The starting design was a helical minibinder of 71 residues that lay with its second and third helices across a β-sheet of a bacterial N-acetylglutamate synthase.

Target sequence: MEHNLDGLRMNATSTSANGVVNAETVFEFHQEGDAVWASYAGGFIQYGFLVGTIEGNALQFKYCQRQNDGVLDGGSSVGEVQRNDGRTRIIERFDWASREGGGENIFEEIDDT

Starting binder sequence: ESDLEELEEELEELLDELEEEDPRFREMVREAFDLLKSIMNKSDKKSSRRLAKAYKQFRKFLKAFVEARRR

Co-folded model of the target and the binder:
Amino acid sequence: MEHNLDGLRMNATSTSANGVVNAETVFEFHQEGDAVWASYAGGFIQYGFLVGTIEGNALQFKYCQRQNDGVLDGGSSVGEVQRNDGRTRIIERFDWASREGGGENIFEEIDDT
Amino acid sequence: ESDLEELEEELEELLDELEEEDPRFREMVREAFDLLKSIMNKSDKKSSRRLAKAYKQFRKFLKAFVEARRR
């Protein structure tokens, strides 16, 4: 097993200008084998849940969330899991469905709580 | 293992409550639930206990949506 996300608390330290997750959105990750799931909340997210699988450093997941303005959103996403100096980061890439372009979110471990 | 079956039935009921409100969102939630069920079905008994936590977290998530939508 190359990566283990179990027990990690992460936030989005870099987001697209149009992204809804940010550093205040705390993701609590769990993993069992190649299965990954997380709950998240904070910032513009009232509550959210994701579940997916990881193969090597490739994370694929489905997510669903309610935002502070009452908007309900969900979909699929992909991420690249990296480990540098004993710390995990996830680079999530997405494409906009309703407009041109795309973006990325970078998630990093939260140092202190 | 009957506790896991009860959790799955409860999740199905919560998903059914979402059916009338937002069909697109309900489908996205169902896809996530189906993926979680698929993972659970492949698991041995030890992994199943850990994955039951995922079911409970998903249940908490769905209950929050159902409660908010009924307003």

From helix 2, binder F25 and V29 rested against target C64, while L35 and L36 covered target V51. From helix 3, A54, F58 and F61 met the target's aromatic W37, F49 and Y47. Salt bridges joined binder E31 to target K62, and binder R50 to target D6 and E32.

All structures and binding outcomes here came from calculation, not measurement. Each step was made on the parent sequence, the best design up to that point, and compared with it.

## Step 1: Positions 36 and 39

With L to I at position 36 and I to V at position 39, predicted affinity fell sharply. Binder I36 still touched target V51, but the shorter V39 kept only target A35 and lost T53. Binder Q57 also lost its hydrogen bond to target W37. Reduced coverage at the end of helix 2 may have been responsible, though neither swap was tested alone. Both were dropped.

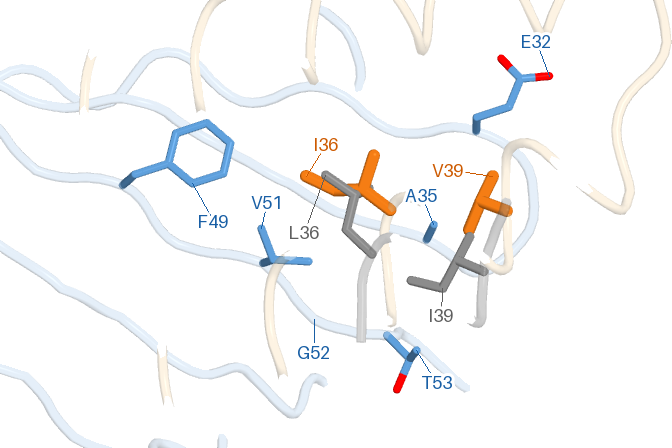
The I39V and L36I swaps near target A35, V51 and T53, with old side chains gray, new ones orange and target residues blue. These views use one predicted model apiece and draw its polar contacts as dashes; the description keeps to bonds found in a majority of the models.

## Step 2: Positions 32 and 65

Changing A to L at position 32 and F to V at position 65 was predicted to boost binding. The alanine had hardly reached the target, whereas leucine spread across target F49, V51, K62, Y63 and C64. Binder V65 traded the phenylalanine's contacts with target Q65, R66 and L72 for Y47. Filling a largely nonpolar gap was a plausible source of the gain, but the credit belonged to the pair, and both entered the parent sequence.

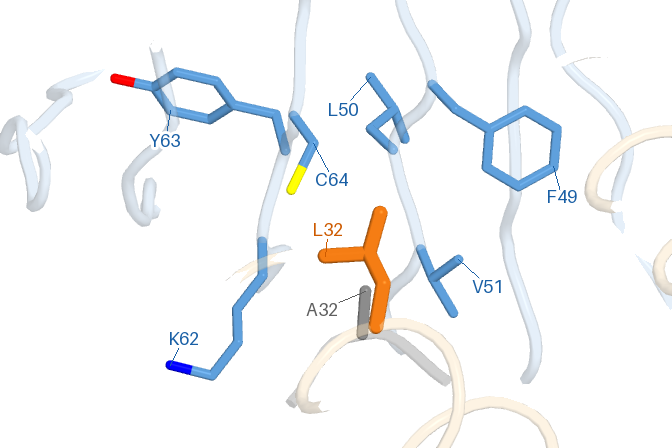
The A32L swap among target F49, V51, K62, Y63 and C64.

## Step 3: Positions 50 and 54

Swapping R to K at position 50 and A to M at position 54 left predicted affinity about level. Lysine formed a salt bridge with target D6 in place of arginine's with E32, and also touched W37. Methionine met target W37 as alanine had. One charge pair had essentially replaced another, and the parent sequence stayed.

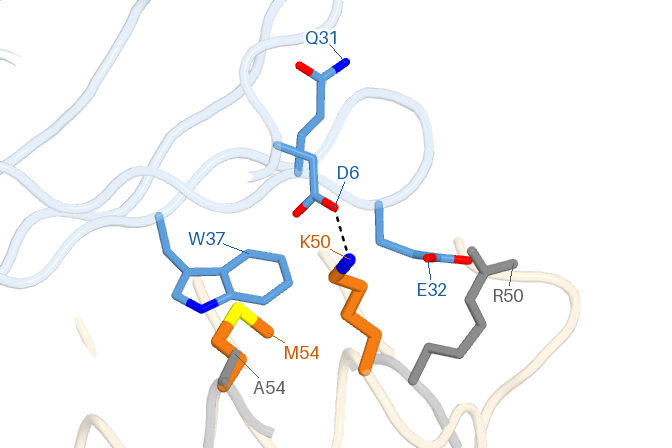
The R50K and A54M swaps beside target D6, E32 and W37.

## Step 4: Positions 25, 47 and 65

The combination of F to L at position 25, S to N at position 47 and V to E at position 65 was strongly disfavored by the calculation. Binder L25 kept target L72 but lost C64, Q65 and D73, and N47 lost serine's hydrogen bond to target E32. Binder E65 left target Y47 for a salt bridge with R66. The new charge pair apparently could not offset the combined losses, and the swaps were discarded.

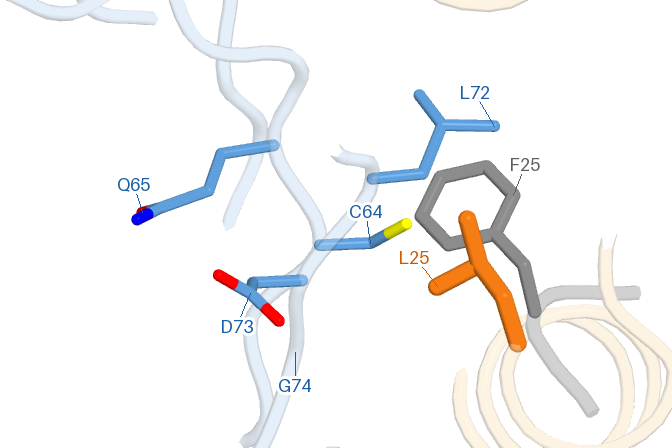
The F25L swap near target C64, Q65, L72 and D73.

## Step 5: Positions 29 and 31

The calculation was indifferent to V to I at position 29 with E to Q at position 31. Isoleucine met target C64 just as valine had, while the uncharged glutamine gave up the salt bridge to target K62. That bridge thus seemed dispensable, perhaps because water competes well for exposed charges. Neither swap was kept.

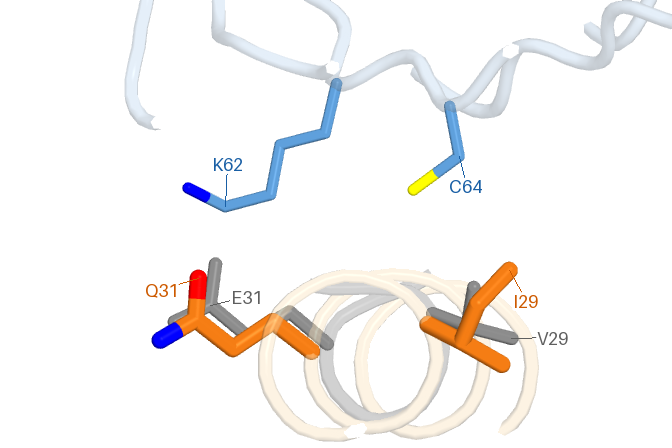
The V29I and E31Q swaps beside target K62 and C64.

## Step 6: Positions 50 and 57

A design with R to K at position 50 and Q to L at position 57 was predicted to bind about as well as the parent sequence, which was retained. Lysine again paired with target D6. Leucine could not make glutamine's hydrogen bonds to target H30 and W37 but still lay against H30 and F49, suggesting that nonpolar contact could serve here too.

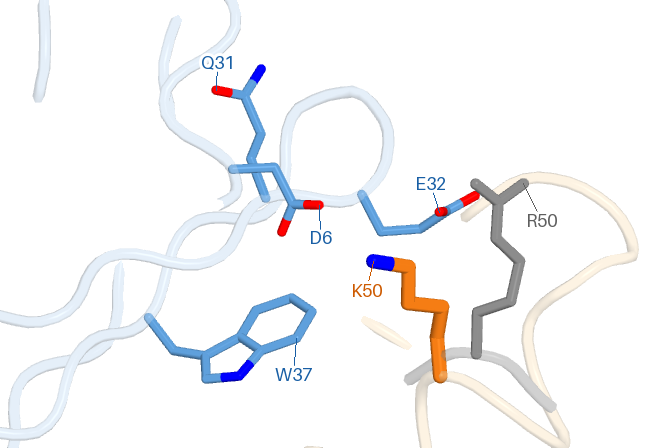
The R50K swap near target D6, E32 and W37.

## Step 7: Positions 36 and 64

Predicted affinity held steady with L to I at position 36 and A to M at position 64, and neither was adopted. Binder I36 remained on target V51, and M64 reached no new partner beyond target Y47. Since I36 was tolerated here, suspicion for the fall in step 1 shifted toward the shortening at binder position 39.

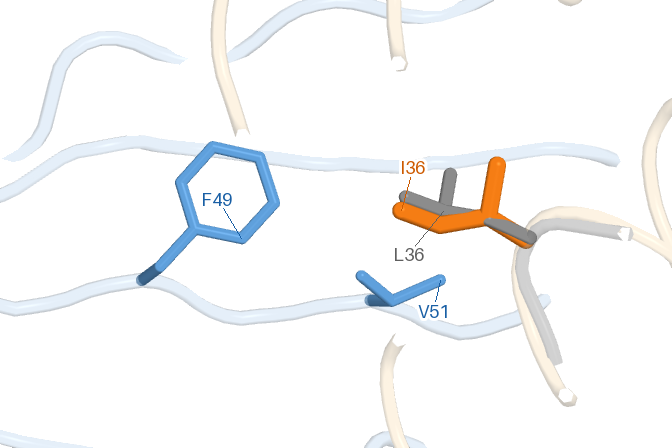
The L36I swap beside target F49 and V51.

## Step 8: Positions 50 and 51

Pairing R to K at position 50 with L to M at position 51 gave a tie by the score. Methionine lost leucine's hold on target E32 and W37. Lysine touched both, bridged to target D6 and hydrogen-bonded to the backbone of target Q31. Gains and losses may have cancelled, and the parent sequence stood.

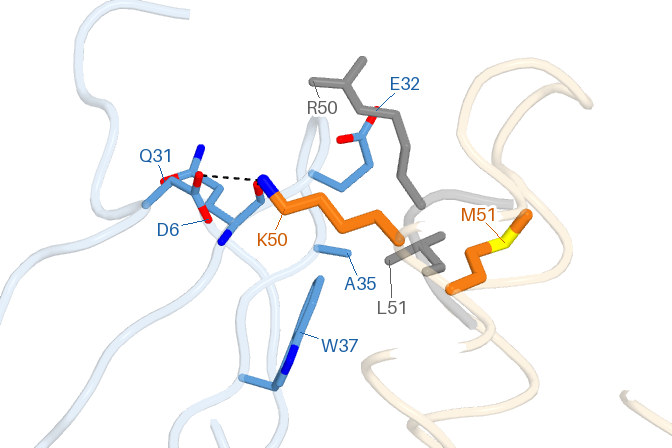
The R50K and L51M swaps near target D6, Q31, E32 and W37.

## Step 9: Positions 25 and 64

Replacing F with N at position 25 and A with V at position 64 had little effect on predicted binding, and neither was carried forward. Binder N25 retained only target L72, while V64 added target Q46 and R66 to its contact with Y47. Either valine compensated or the ring mattered less than its broad footprint implied. The loss of F25 was therefore an incomplete explanation for step 4.

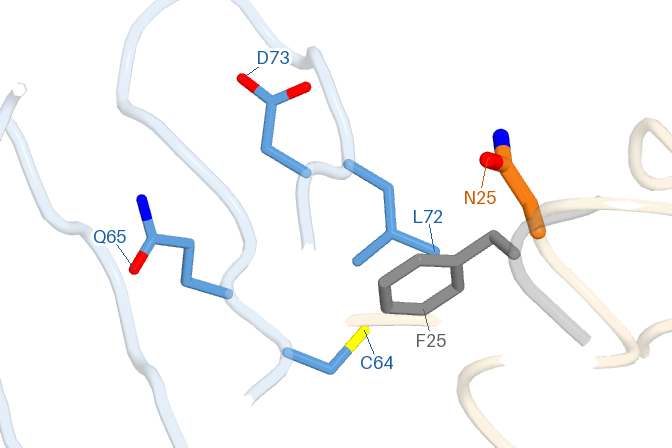
The F25N swap near target C64, Q65, L72 and D73.

## Step 10: Positions 47, 50 and 61

Together, S to A at position 47, R to K at position 50 and F to W at position 61 were neither favored nor disfavored by the calculation. Tryptophan covered target Y47, G48, F49 and C64 as phenylalanine had, and added a hydrogen bond to the Y47 backbone. Meanwhile the hydrogen bond and salt bridge from binder positions 47 and 50 to target E32 vanished. There was evidently room for a larger ring, but the parent sequence remained.

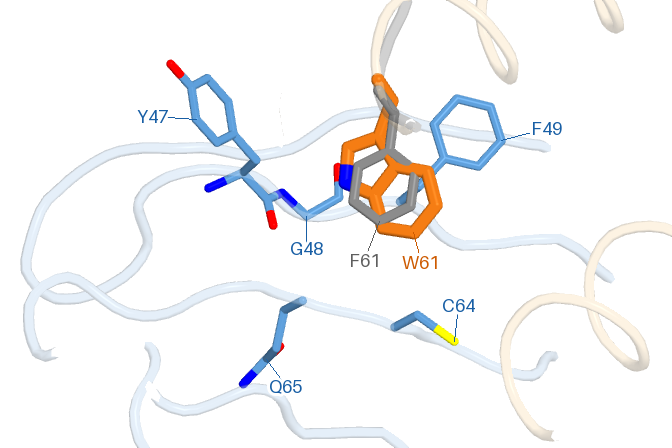
The F61W swap over target Y47, G48, F49 and C64.

## Step 11: Positions 50 and 69

With R to S at position 50 and R to Y at position 69, predicted affinity scarcely moved. Serine offered target E32 a hydrogen bond instead of a salt bridge, and tyrosine took over arginine's contact with target L72. Neither positive charge appeared essential. The swaps were set aside.

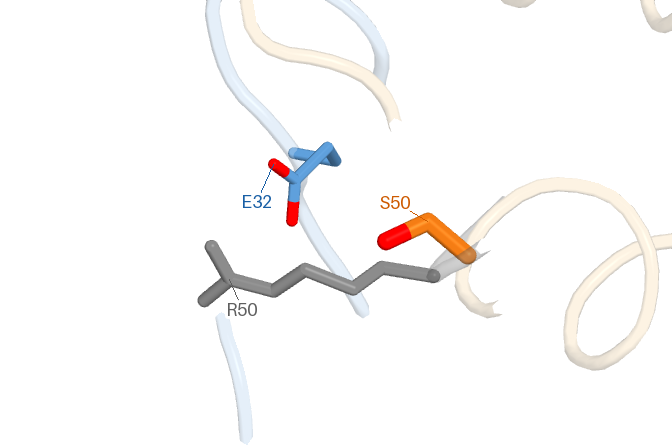
The R50S swap beside target E32.

## Step 12: Positions 25, 51 and 53

A variant carrying F to M at position 25, L to D at position 51 and K to R at position 53 was predicted to bind worse and was dropped. Binder R53 gained a salt bridge to target D6, but M25 held only target L72, and D51 lost target E32 and W37. Similar losses had been tolerated separately in steps 8 and 9, so either their sum or the placement of a negative charge near target E32 may have been costly.

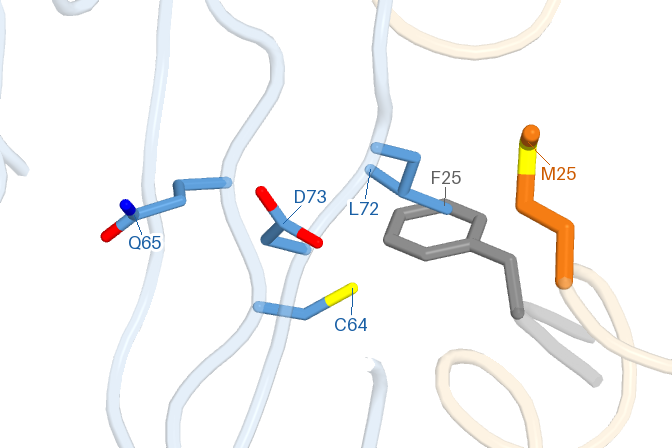
The F25M swap near target C64, Q65, L72 and D73.

## Step 13: Positions 50 and 57

No clear change in predicted binding followed R to K at position 50 with Q to R at position 57. This time lysine preserved the salt bridge to target E32. Binder R57 lost the hydrogen bond to target W37 but kept the one to H30 and still rested on F49. Much the same surface was covered, and the parent sequence stayed.

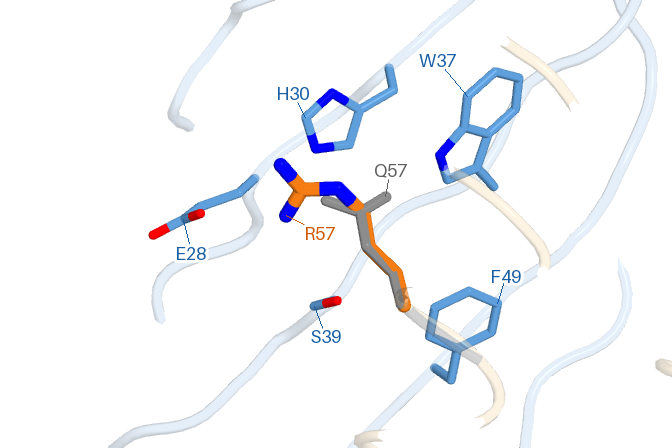
The Q57R swap near target H30, W37 and F49.

## Step 14: Positions 54, 64 and 69

Predicted affinity rose with A to M at position 54, A to N at position 64 and R to M at position 69, and all three joined the parent sequence. Each position kept its target partner, respectively W37, Y47 and L72, and binder V65 newly reached target R66. Methionine generally suits aromatic and aliphatic surfaces, but M54 had brought no gain as part of step 3. The contacts did not clearly explain the rise.

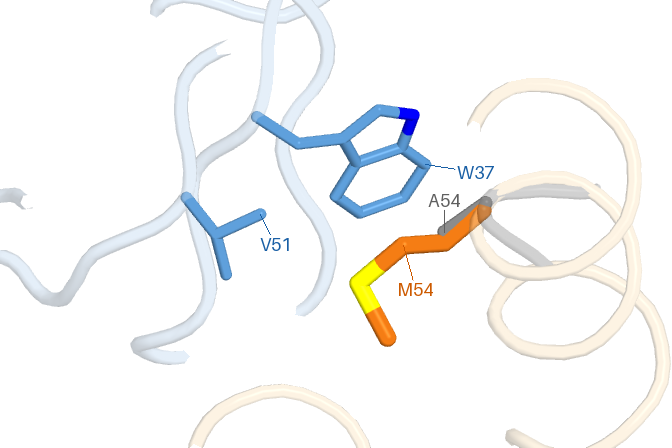
The A54M swap beside target W37 and V51.

## Step 15: Positions 32 and 61

Introducing L to T at position 32 and F to T at position 61 left the design roughly equal by the score. Binder T32 lost target F49, V51 and Y63, and T61 lost target C64. Binder L36 picked up target F49, and I39 reached target G52 and T53, so neighbors may have compensated. The tie cautioned against crediting step 2 to leucine alone. Neither threonine was kept.

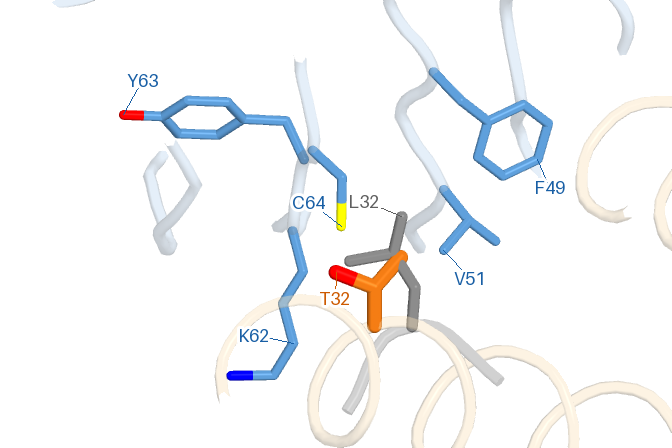
The L32T swap among target F49, V51, K62 and C64.

## Step 16: Positions 36, 50, 54 and 65

The swaps L to I at position 36, R to S at position 50, M to P at position 54 and V to F at position 65 were predicted to diminish binding greatly, and were discarded. Binder I36 and P54 still met target V51 and W37, and F65 added target Q65 and L72. However, S50 barely reached target E32, and binder L51 lost E32 and W37. Proline lacks the backbone NH that a helix needs and may have distorted helix 3, though the restored phenylalanine could also have contributed.

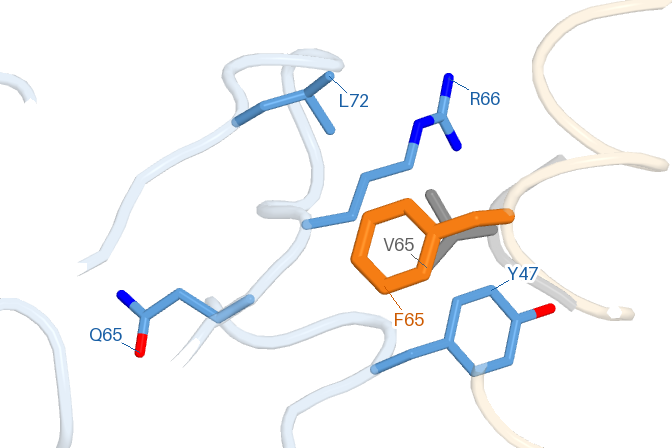
The V65F swap near target Y47, Q65, R66 and L72.

## Step 17: Positions 35, 50, 52 and 53

The set of L to I at position 35, R to K at position 50, A to V at position 52 and K to L at position 53 was superior by the score and became the parent sequence. Isoleucine kept target V51 and added K62, while lysine bridged to target D6 and touched E32 and W37. Binder V52 and L53 made no lasting contact with the target. Because K50 had repeatedly appeared in ties, the gain probably involved the other swaps, through a closer fit at position 35 or an effect within the binder.

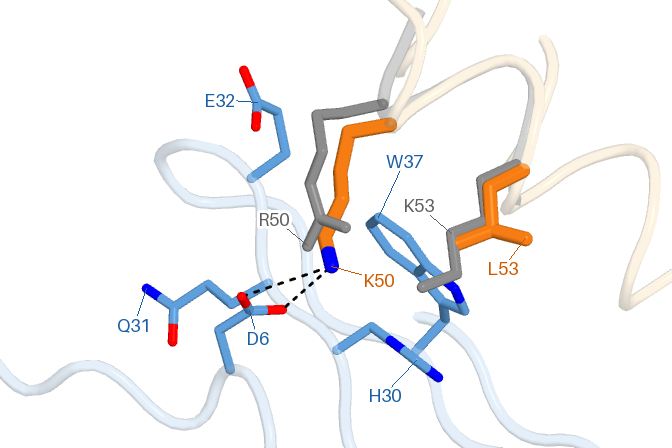
The R50K and K53L swaps near target D6, H30, E32 and W37.

## Step 18: Positions 36 and 48

Predicted affinity was essentially unchanged by L to Q at position 36 with S to N at position 48. Glutamine still lay against target V51, presumably through its methylene groups. Binder loop position 48 had only grazed target E32, so little was lost when asparagine made no stable contact. Neither swap was adopted.

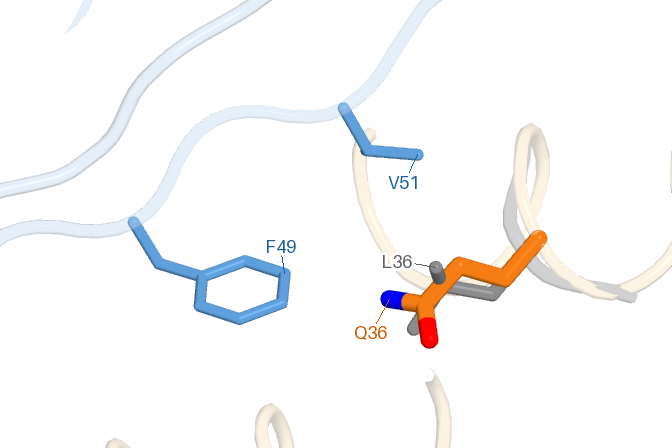
The L36Q swap beside target F49 and V51.

## Step 19: Positions 21 and 51

Changing E to L at position 21 and L to K at position 51 made no appreciable difference to predicted binding, and the parent sequence was kept. Binder position 21 stayed clear of the target, and K51 retained target E32 but lost W37. Tolerance of lysine here was consistent with a charge penalty for aspartate in step 12, without proving one.

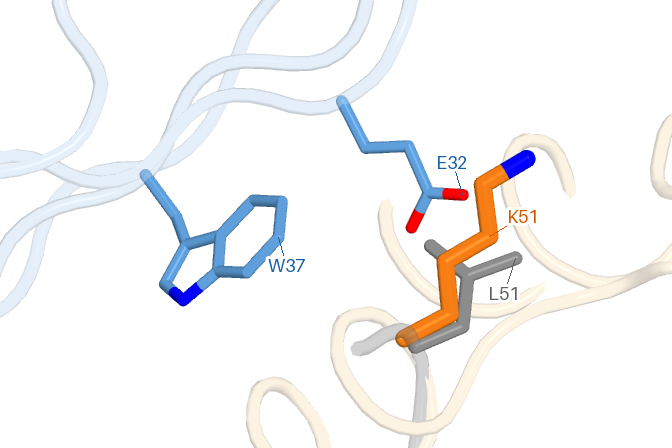
The L51K swap beside target E32 and W37.

## What the predictions favored

The best design came from step 17 and included the swaps of steps 2 and 14. It was predicted to bind far better than the start, with a confidently modelled interface.

Final binder sequence: ESDLEELEEELEELLDELEEEDPRFREMVRELFDILKSIMNKSDKKSSRKLVLMYKQFRKFLKNVVEAMRR

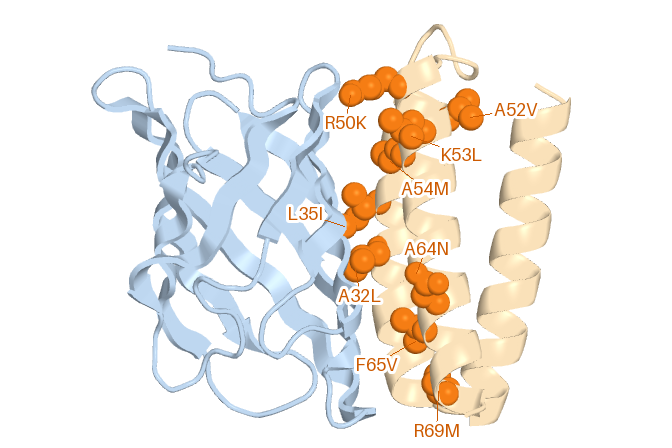
The final complex, with the target pale blue, the binder pale orange and side chains that differ from the start as orange spheres.

The predictions favored broad, mostly nonpolar coverage of the target's sheet. On helix 2, binder L32, I35 and L36 covered target V51, F25 and V29 met target C64, and I39 reached target A35. On helix 3, binder L51, M54, F58, F61 and V65 lined target W37, F49 and Y47, while M69 met target L72. Aliphatic or aromatic side chains suited these sites, although smaller or polar ones were tolerated at binder positions 25, 32, 36 and 61 in particular combinations.

The polar contacts were more negotiable. Lysine or arginine at binder position 50 complemented target D6 and E32, but serine could serve. Position 57 accepted glutamine, leucine or arginine, and position 31 did not need its charge.

The features to avoid, each inferred from a combination disfavored by the calculation, were a shorter side chain at binder position 39, an acid at position 51, proline at position 54, and glutamate or phenylalanine in place of V65. A new salt bridge was no assurance of better predicted binding when nonpolar contact was given up alongside it.